# Side-chain swaps in a minibinder against a Roseivivax HPt domain

A phenylalanine sits amid leucines, a valine and several acidic residues on a helical face of the target, an HPt domain-containing protein from Roseivivax. An 83-residue minibinder is modelled against this face. All structures and binding outcomes here are computed predictions, not measurements.

Target sequence: MIDTKRISELRAELGSECFAEVAALFMADLESALGTIDPARADAVAQFHLVKGLALNLGFRDFAQLCSRIEAKDASAEDINALNRLYSTSKDALVPYLRSGDEGA

Starting binder: MKRESAERIRRFISKQLDRIEKGEEVSPQSLELLLQVMYAAVRFLGFSKDFARRMLEFVDRYEFEDPVAAEELRKKLEKIIKQ

Predicted complex (target, then binder):
């Protein structure tokens, strides 16, 4: 689901408080992008690429893989629904790491 | 976004730019992370023209693994500087 080793490395680089602020910023950006993404637009590939990049920074490995699969084809409404569900699961898995520097370690 | 959170993010960016401008060596992974933080930050936070110029120099100095995010960030920074 998420790459916990990557998350620990990023917390060490950013500091635990700054990581929480940056993670919240990335999640707000992802949520906004997911709510407005339109696979029929000419810039849809760029939007999935942006979302994939933000997901990889948060360690959302499975989410990023799904973004890549969707990028490689015409996206459908079911693909967007699957992405939203996987985001929710990935976000839930991240929450313990945002509260404490040693949670899950 | 809360003002305190925005200031912490701006301070983080400024500190990383200070290190780079002093000539400290920064790993490719750290450069990519800074790019992604800047790109997200310009969508939600305000930046002065002077701060935006510093960020644009960073974007122009390096070749990034995510060239789409780098180009989109460049466009936003140029708009801030010209306004």
């Amino acid at each position: 689901m998420i790459d916990t080793k990557r998350i620990s490395e990023l917390r060490a680089e950013l500091g635990s408080e700054c990581f929480a602020e940056v993670a919240a910023l990335f999640m707000a950006d992802l949520e906004s992008a997911l709510g407005t993404i339109d696979p029929a637009r000419a810039d849809a590939v760029a939007q999935f690429h942006l979302v994939k990049g933000l997901a990889l920074n948060l360690g959302f490995r499975d989410f990023a893989q799904l973004c890549s699969r969707i990028e490689a084809k015409d996206a459908s409404a079911e693909d967007i629904n699957a992405l939203n569900r996987l985001y929710s699961t990935s976000k839930d898995a991240l929450v313990p790491y945002l509260r404490s520097g040693d949670e899950g370690a | 976004m809360k003002r305190e959170s925005a200031e912490r993010i701006r301070r983080f960016i400024s500190k990383q730019l200070d290190r780079i401008e002093k000539g400290e060596e920064v790993s490719p992974q750290s450069l990519e992370l800074l790019l992604q933080v800047m790109y997200a930050a310009v969508r939600f936070l305000g930046f002065s023209k002077d701060f935006a110029r510093r960020m644009l120099e960073f974007v122009d100095r390096y070749e990034f693994e995510d060239p789409v995010a780098a180009e989109e960030l460049r466009k936003k920074l140029e708009k801030i500087i010209k306004q």

Binder helix 1 initially lies along target Leu14, Cys18, Glu21 and Leu25. Helix 2 runs from target Leu10 and Glu13, across the phenylalanine, Phe26, to Asp29. Every swap is in the binder, and each mutant is built on and compared with the reference, the best design so far.

## S5L, I9V, F12N, A40G

Under S5L, I9V, F12N and A40G, predicted binding is far worse. The model finds no reliable placement, so only the old contacts are informative. Binder Ser5 hydrogen-bonds to target Glu21, while Ile9, Phe12 and Ala40 cover target Leu14, Cys18, Leu25 and Phe26 between them. Losing a hydroxyl and trimming this nonpolar surface plausibly undermines the fit. The starting design remains the reference.

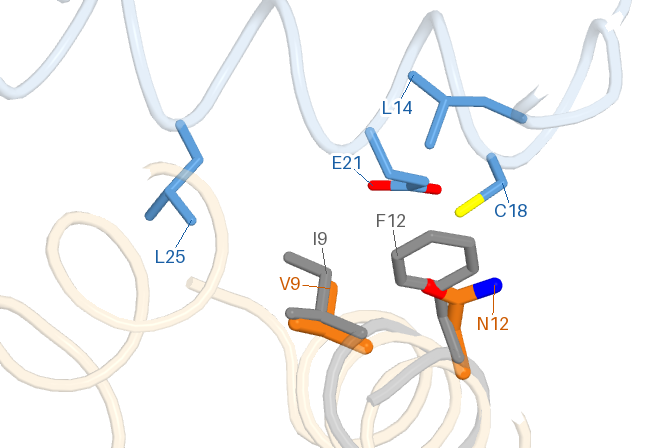
F12N and I9V, overlaid on the earlier pose near target Leu14, Cys18, Glu21 and Leu25, with old side chains gray, new ones orange and target residues blue. The close-ups each come from a single predicted structure, whose polar contacts are dashed; the text goes by what most predictions agree on, which may be fewer bonds.

## A40S, V68I

For the A40S, V68I variant, the interface is predicted to bind far better. Binder Ser40 keeps alanine's packing against target Leu25 and Phe26 and adds a hydrogen bond to Asp29. In helix 4, Ile68 reaches target His49 and Leu50, where valine makes no lasting contact, and binder Asp66 also meets His49. Either the added hydroxyl or the wider footprint could explain the gain. This mutant becomes the reference.

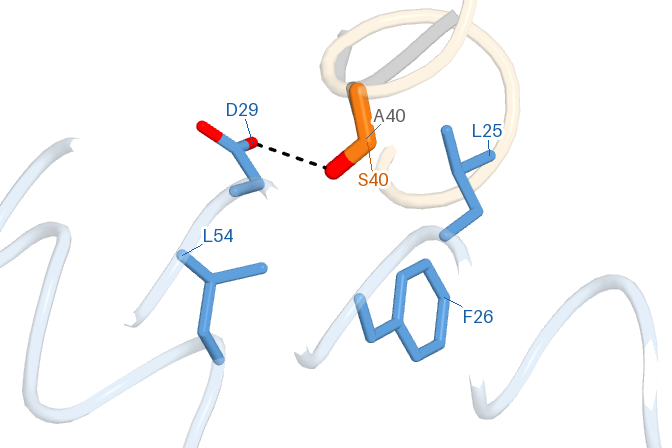
A40S beside target Leu25, Phe26 and Asp29.

## M1L, S30K, L33V, S40N

Variant M1L, S30K, L33V, S40N shows a large loss of predicted affinity and is dropped. It has no dependable pose. In the reference, binder Met1 touches target Leu25, Ser30 hydrogen-bonds to Glu13, and Leu33 rests among Leu10, Glu13, Leu14 and Phe26. Valine may be too short for that patch, and asparagine may crowd position 40, but the effects cannot be separated.

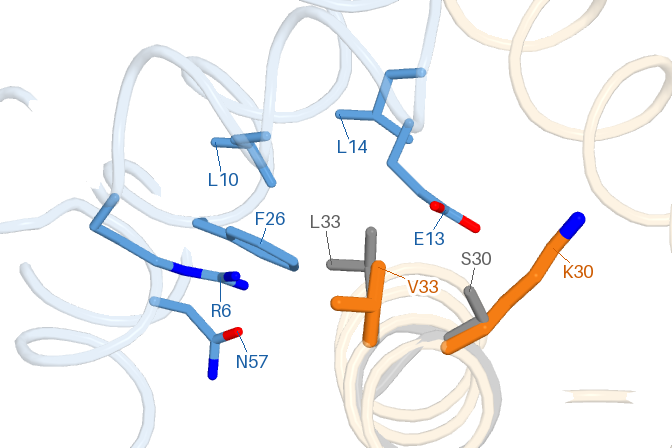
L33V and S30K, overlaid on the earlier pose near target Leu10, Glu13, Leu14 and Phe26.

## L33R, Y39F, D66N, I68A

Under L33R, Y39F, D66N and I68A, modelled binding is far worse, and the reference stands. Binder Arg33 forms salt bridges with target Glu9 and Glu13 but gives up Leu14 and Phe26. Phe39 touches target Leu50 as tyrosine does, whereas Asn66 and Ala68 both let go of His49. The new charge pairs apparently cannot make up for the lost contacts.

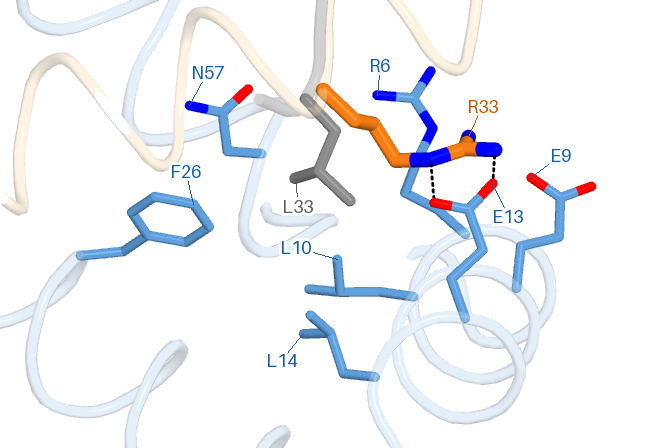
L33R near target Glu9, Leu10, Glu13, Leu14 and Phe26.

## F12Y, L33Y, I68T, A69R

For the F12Y, L33Y, I68T, A69R variant, the interface is expected to bind far worse. Binder Tyr12 still meets target Leu14 and Cys18, Tyr33 leaves Glu13 and extends to Val22 and Asn57, and Arg69 leans on Leu50. However, the smaller, polar Thr68 disengages, and Asp66 loses its hydrogen bond to target His49. That retreat, or crowding by Tyr33, may be responsible. None of the swaps is kept.

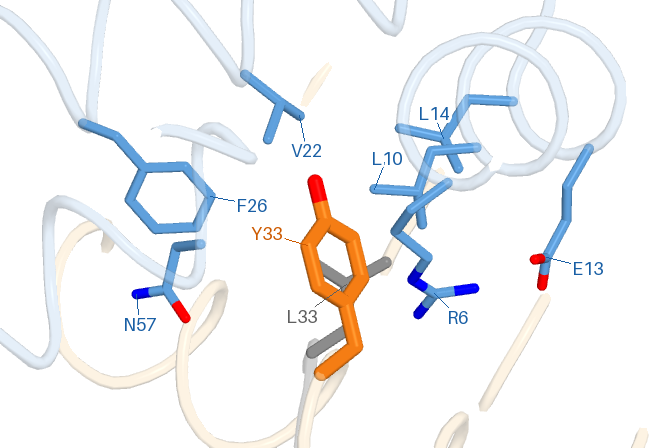
L33Y among target Leu10, Leu14, Val22, Phe26 and Asn57.

## R8I, F12W, F44I

Variant R8I, F12W, F44I gains predicted affinity and becomes the reference. Binder Ile8 trades arginine's salt bridge to target Glu21 for packing against Glu17, Cys18 and Glu21. Trp12 sets a larger ring against target Leu14 and Cys18, and Ile44 retains phenylalanine's partners, Leu25, Ala28 and Asp29. Fuller nonpolar cover around Cys18 is a plausible cause, although no swap is tested alone.

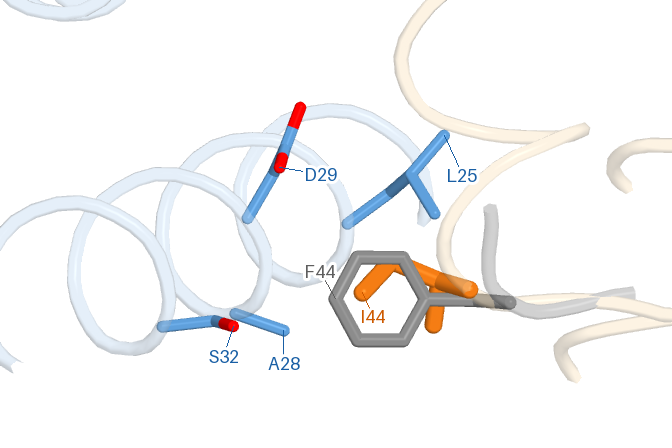
F44I beside target Leu25, Ala28 and Asp29.

## S30P, L33F

Under S30P and L33F, predicted binding is worse, so neither is retained. Binder Pro30 lacks the hydroxyl with which serine engages target Glu13. Phe33 keeps leucine's partners and adds target Phe26. The missing hydrogen bond may outweigh this addition, or the ring may fit less well than leucine.

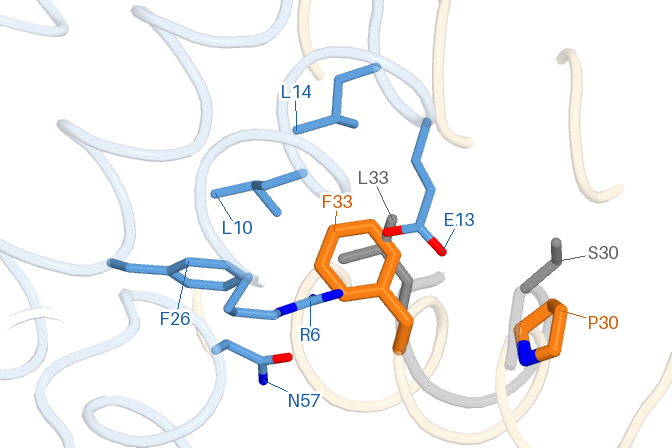
L33F and S30P near target Leu10, Glu13, Leu14 and Phe26.

## V37I, E72N

For the V37I, E72N variant, the interface is predicted to bind about as well, and the reference is unchanged. Binder Ile37 touches target Val22 and Phe26 just as valine does, and Asn72 loses glutamate's marginal contact with Leu50. Binder Asp66 and Ile68 also release target His49 without evident cost, which cautions against treating those contacts as essential.

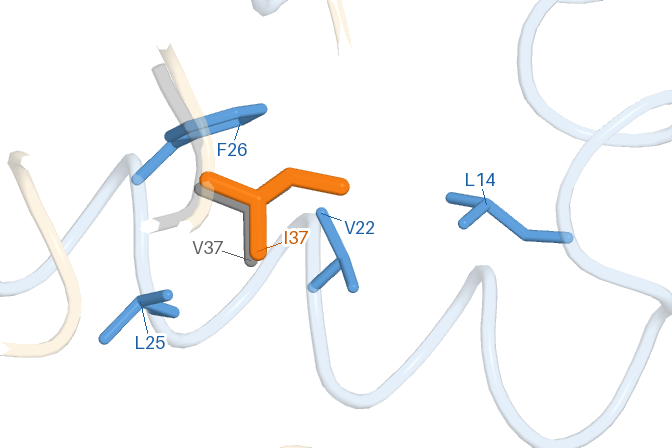
V37I beside target Val22 and Phe26.

## I9M, W12I

Variant I9M, W12I suffers a large drop in predicted affinity and is set aside. Binder Met9 keeps target Glu21 and Leu25 and adds Val22. Ile12, however, reaches only Cys18, leaving target Leu14, and binder Ile8 slips off Cys18. A broad ring at position 12 probably spans this patch better than a compact branched chain, though methionine may share the blame.

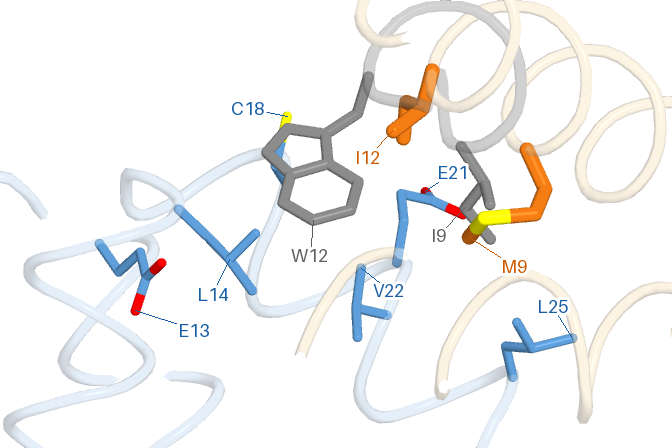
I9M and W12I near target Leu14, Cys18, Glu21, Val22 and Leu25.

## M1W, I8N, Q36I, A69I

Under M1W, I8N, Q36I and A69I, computed binding is worse, and the reference holds. Binder Trp1 keeps methionine's contacts with target Ala24 and Leu25. Asn8 hydrogen-bonds to target Glu21 but leaves Glu17 and Cys18. Ile36 stays on target Phe26 while exchanging Asn57 for Gly53 and Leu54, and Ile69 meets His49 as Ile68 loses Leu50. Reduced packing at position 8 is one possible cause.

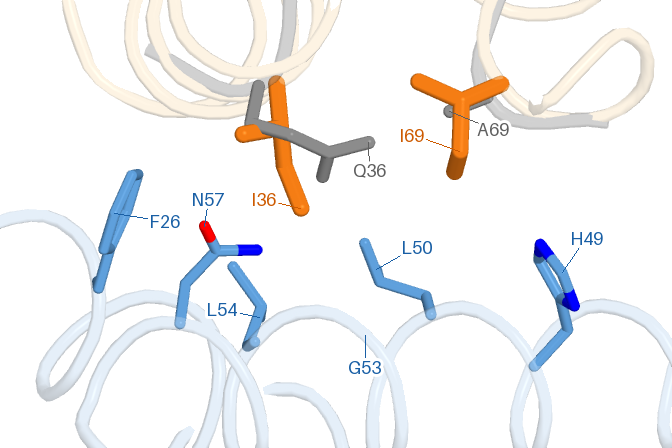
Q36I and A69I near target Phe26, His49, Leu50, Gly53 and Leu54.

## V37T, R43K, A69L, E72A

For the V37T, R43K, A69L, E72A variant, the interface is predicted to bind better. Binder Thr37 preserves the packing on target Val22 and Phe26, and Lys43 preserves the salt bridge to Asp29. The clearer change is in helix 4, where Leu69 and Ala72 settle against target Leu50, which their predecessors only graze, while Ile68 shifts from Leu50 to Ala46. Nonpolar cover for this leucine may account for the gain. All four swaps enter the reference.

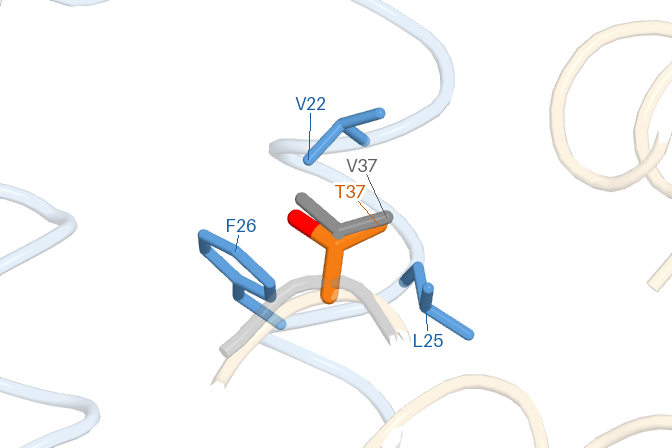
V37T beside target Val22, Leu25 and Phe26.

## S5K, I9M, W12K

Variant S5K, I9M, W12K loses predicted affinity and is not carried forward. Binder Lys5 forfeits serine's hydrogen bond to target Glu21, while Met9 keeps isoleucine's partners. Lys12 forms a salt bridge with Glu21 but abandons target Leu14, and binder Ile8 loses Cys18 and Glu21. As with the L33R mutant, added charge pairing seems poor compensation for lost packing.

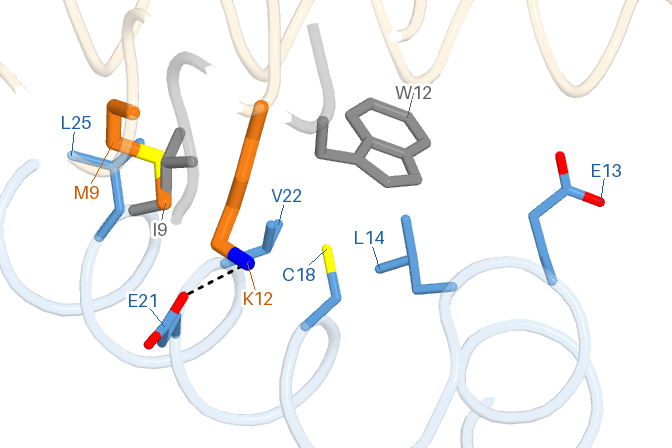
I9M and W12K near target Leu14, Cys18, Glu21 and Leu25.

## K2D, T37I

Under K2D and T37I, predicted binding is essentially unaffected, so the reference stays. Binder position 2 makes no persistent target contact with either charge. Ile37 meets the same target residues as threonine, Val22 and Phe26, suggesting that several beta-branched side chains serve here.

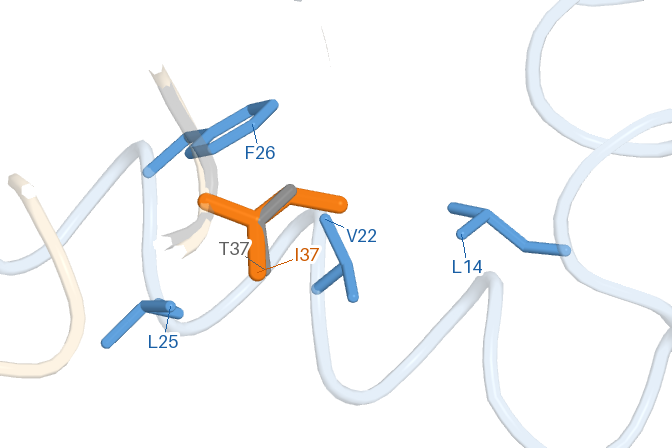
T37I beside target Val22 and Phe26.

## M1Y, S30E, Q36L, D66T

For the M1Y, S30E, Q36L, D66T variant, the interface is modelled to bind far worse. Binder Glu30 puts a negative charge beside target Glu13, probably turning serine's hydrogen bond into repulsion, and Thr66 loses target His49. Tyr1 exchanges packing for hydrogen bonds to the target backbone at Glu21 and Leu25, while Leu36 keeps Phe26 and Leu54 and adds Asn57. The mutant is discarded.

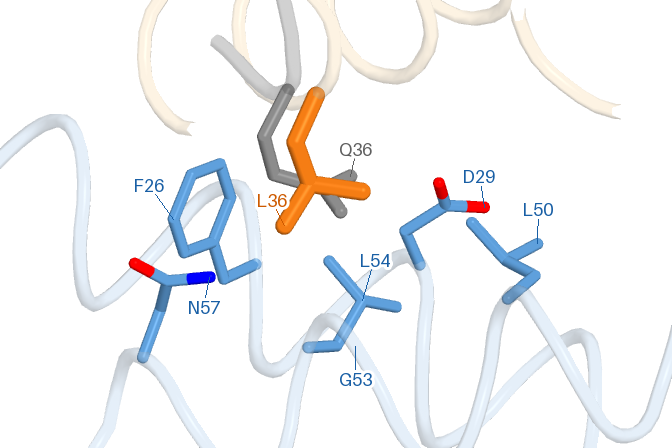
Q36L near target Phe26, Leu54 and Asn57.

## L33N, I68M, L69I

Variant L33N, I68M, L69I incurs a large loss of predicted affinity and is not kept. The model cannot place it with confidence. Polar asparagine seems ill suited to replace binder Leu33 against target Leu10, Leu14 and Phe26. The other swaps reshape side chains that touch target Ala46, His49 and Leu50, and may also contribute.

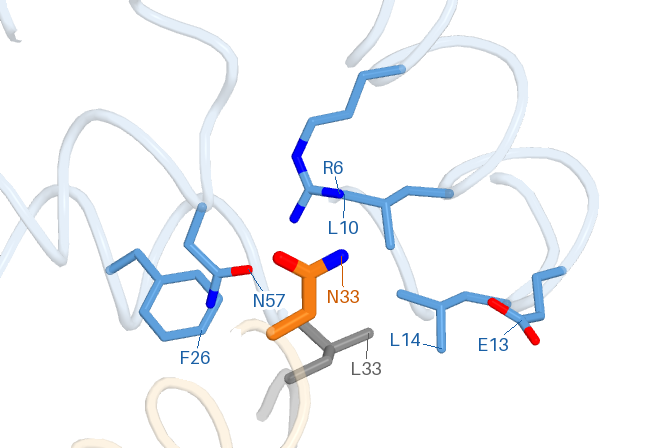
L33N near target Leu10, Glu13, Leu14 and Phe26.

## S40N, D66G

Under S40N and D66G, predicted binding is far worse, and the reference is retained. Binder Asn40 still hydrogen-bonds to target Asp29 but no longer packs against it, and nearby Ile44 loses Ala28 and Asp29. The larger amide may push this end of helix 2 away. Gly66 also loses target His49 and may loosen the binder's loop.

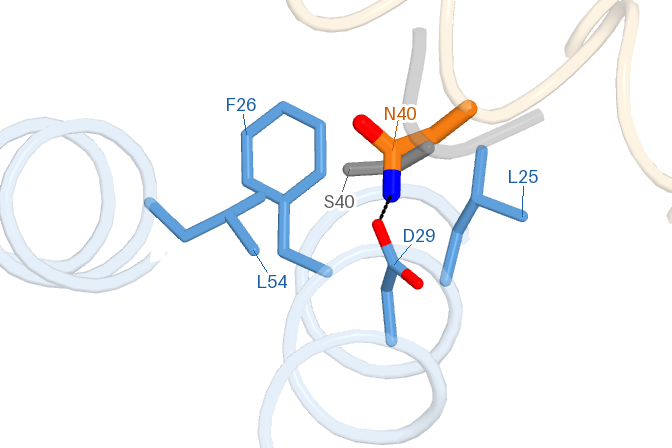
S40N beside target Leu25, Phe26 and Asp29.

## The resulting design

The best design overall carries R8I, F12W, V37T, A40S, R43K, F44I, V68I, A69L and E72A. Its interface is confidently modelled, and its predicted binding is far better than that of the start.

Final binder: MKRESAEIIRRWISKQLDRIEKGEEVSPQSLELLLQTMYSAVKILGFSKDFARRMLEFVDRYEFEDPILAEALRKKLEKIIKQ

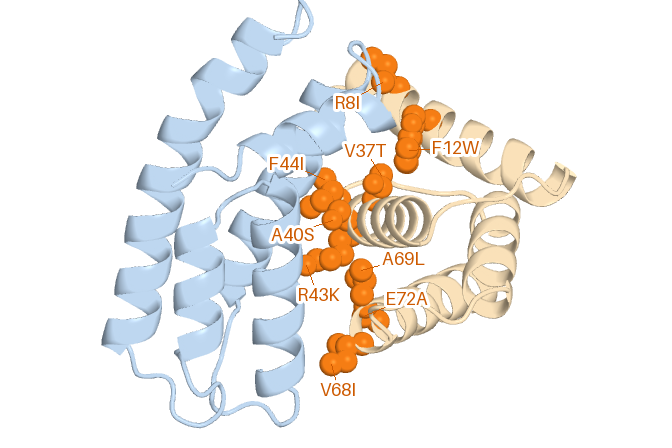
The final complex, with the target pale blue, the binder pale orange and side chains that differ from the start as orange spheres.

## What the predictions favor

Because the swaps come in groups, preferences at single positions are inferences. The predictions favor nonpolar cover of target Leu10, Leu14, Cys18, Leu25 and Phe26. In the binder, this means isoleucine at positions 8, 9 and 44, a large aromatic such as tryptophan at 12, and leucine at 33, where every replacement occurs in a poorer mutant. Position 37 accepts valine, threonine or isoleucine.

The target's acidic residues appear to suit small hydroxyls: binder Ser5 for Glu21, Ser30 for Glu13 and Ser40 for Asp29, with lysine or arginine at 43 also pairing with Asp29. Around target His49 and Leu50, the favored set is binder Ile68, Leu69 and Ala72, with Asp66 alongside, although the His49 contacts lapse once without apparent penalty.

The predictions argue against trading packing for salt bridges at binder positions 12 and 33, placing an acid at 30 beside target Glu13, enlarging Ser40 to asparagine, or shortening Ile68.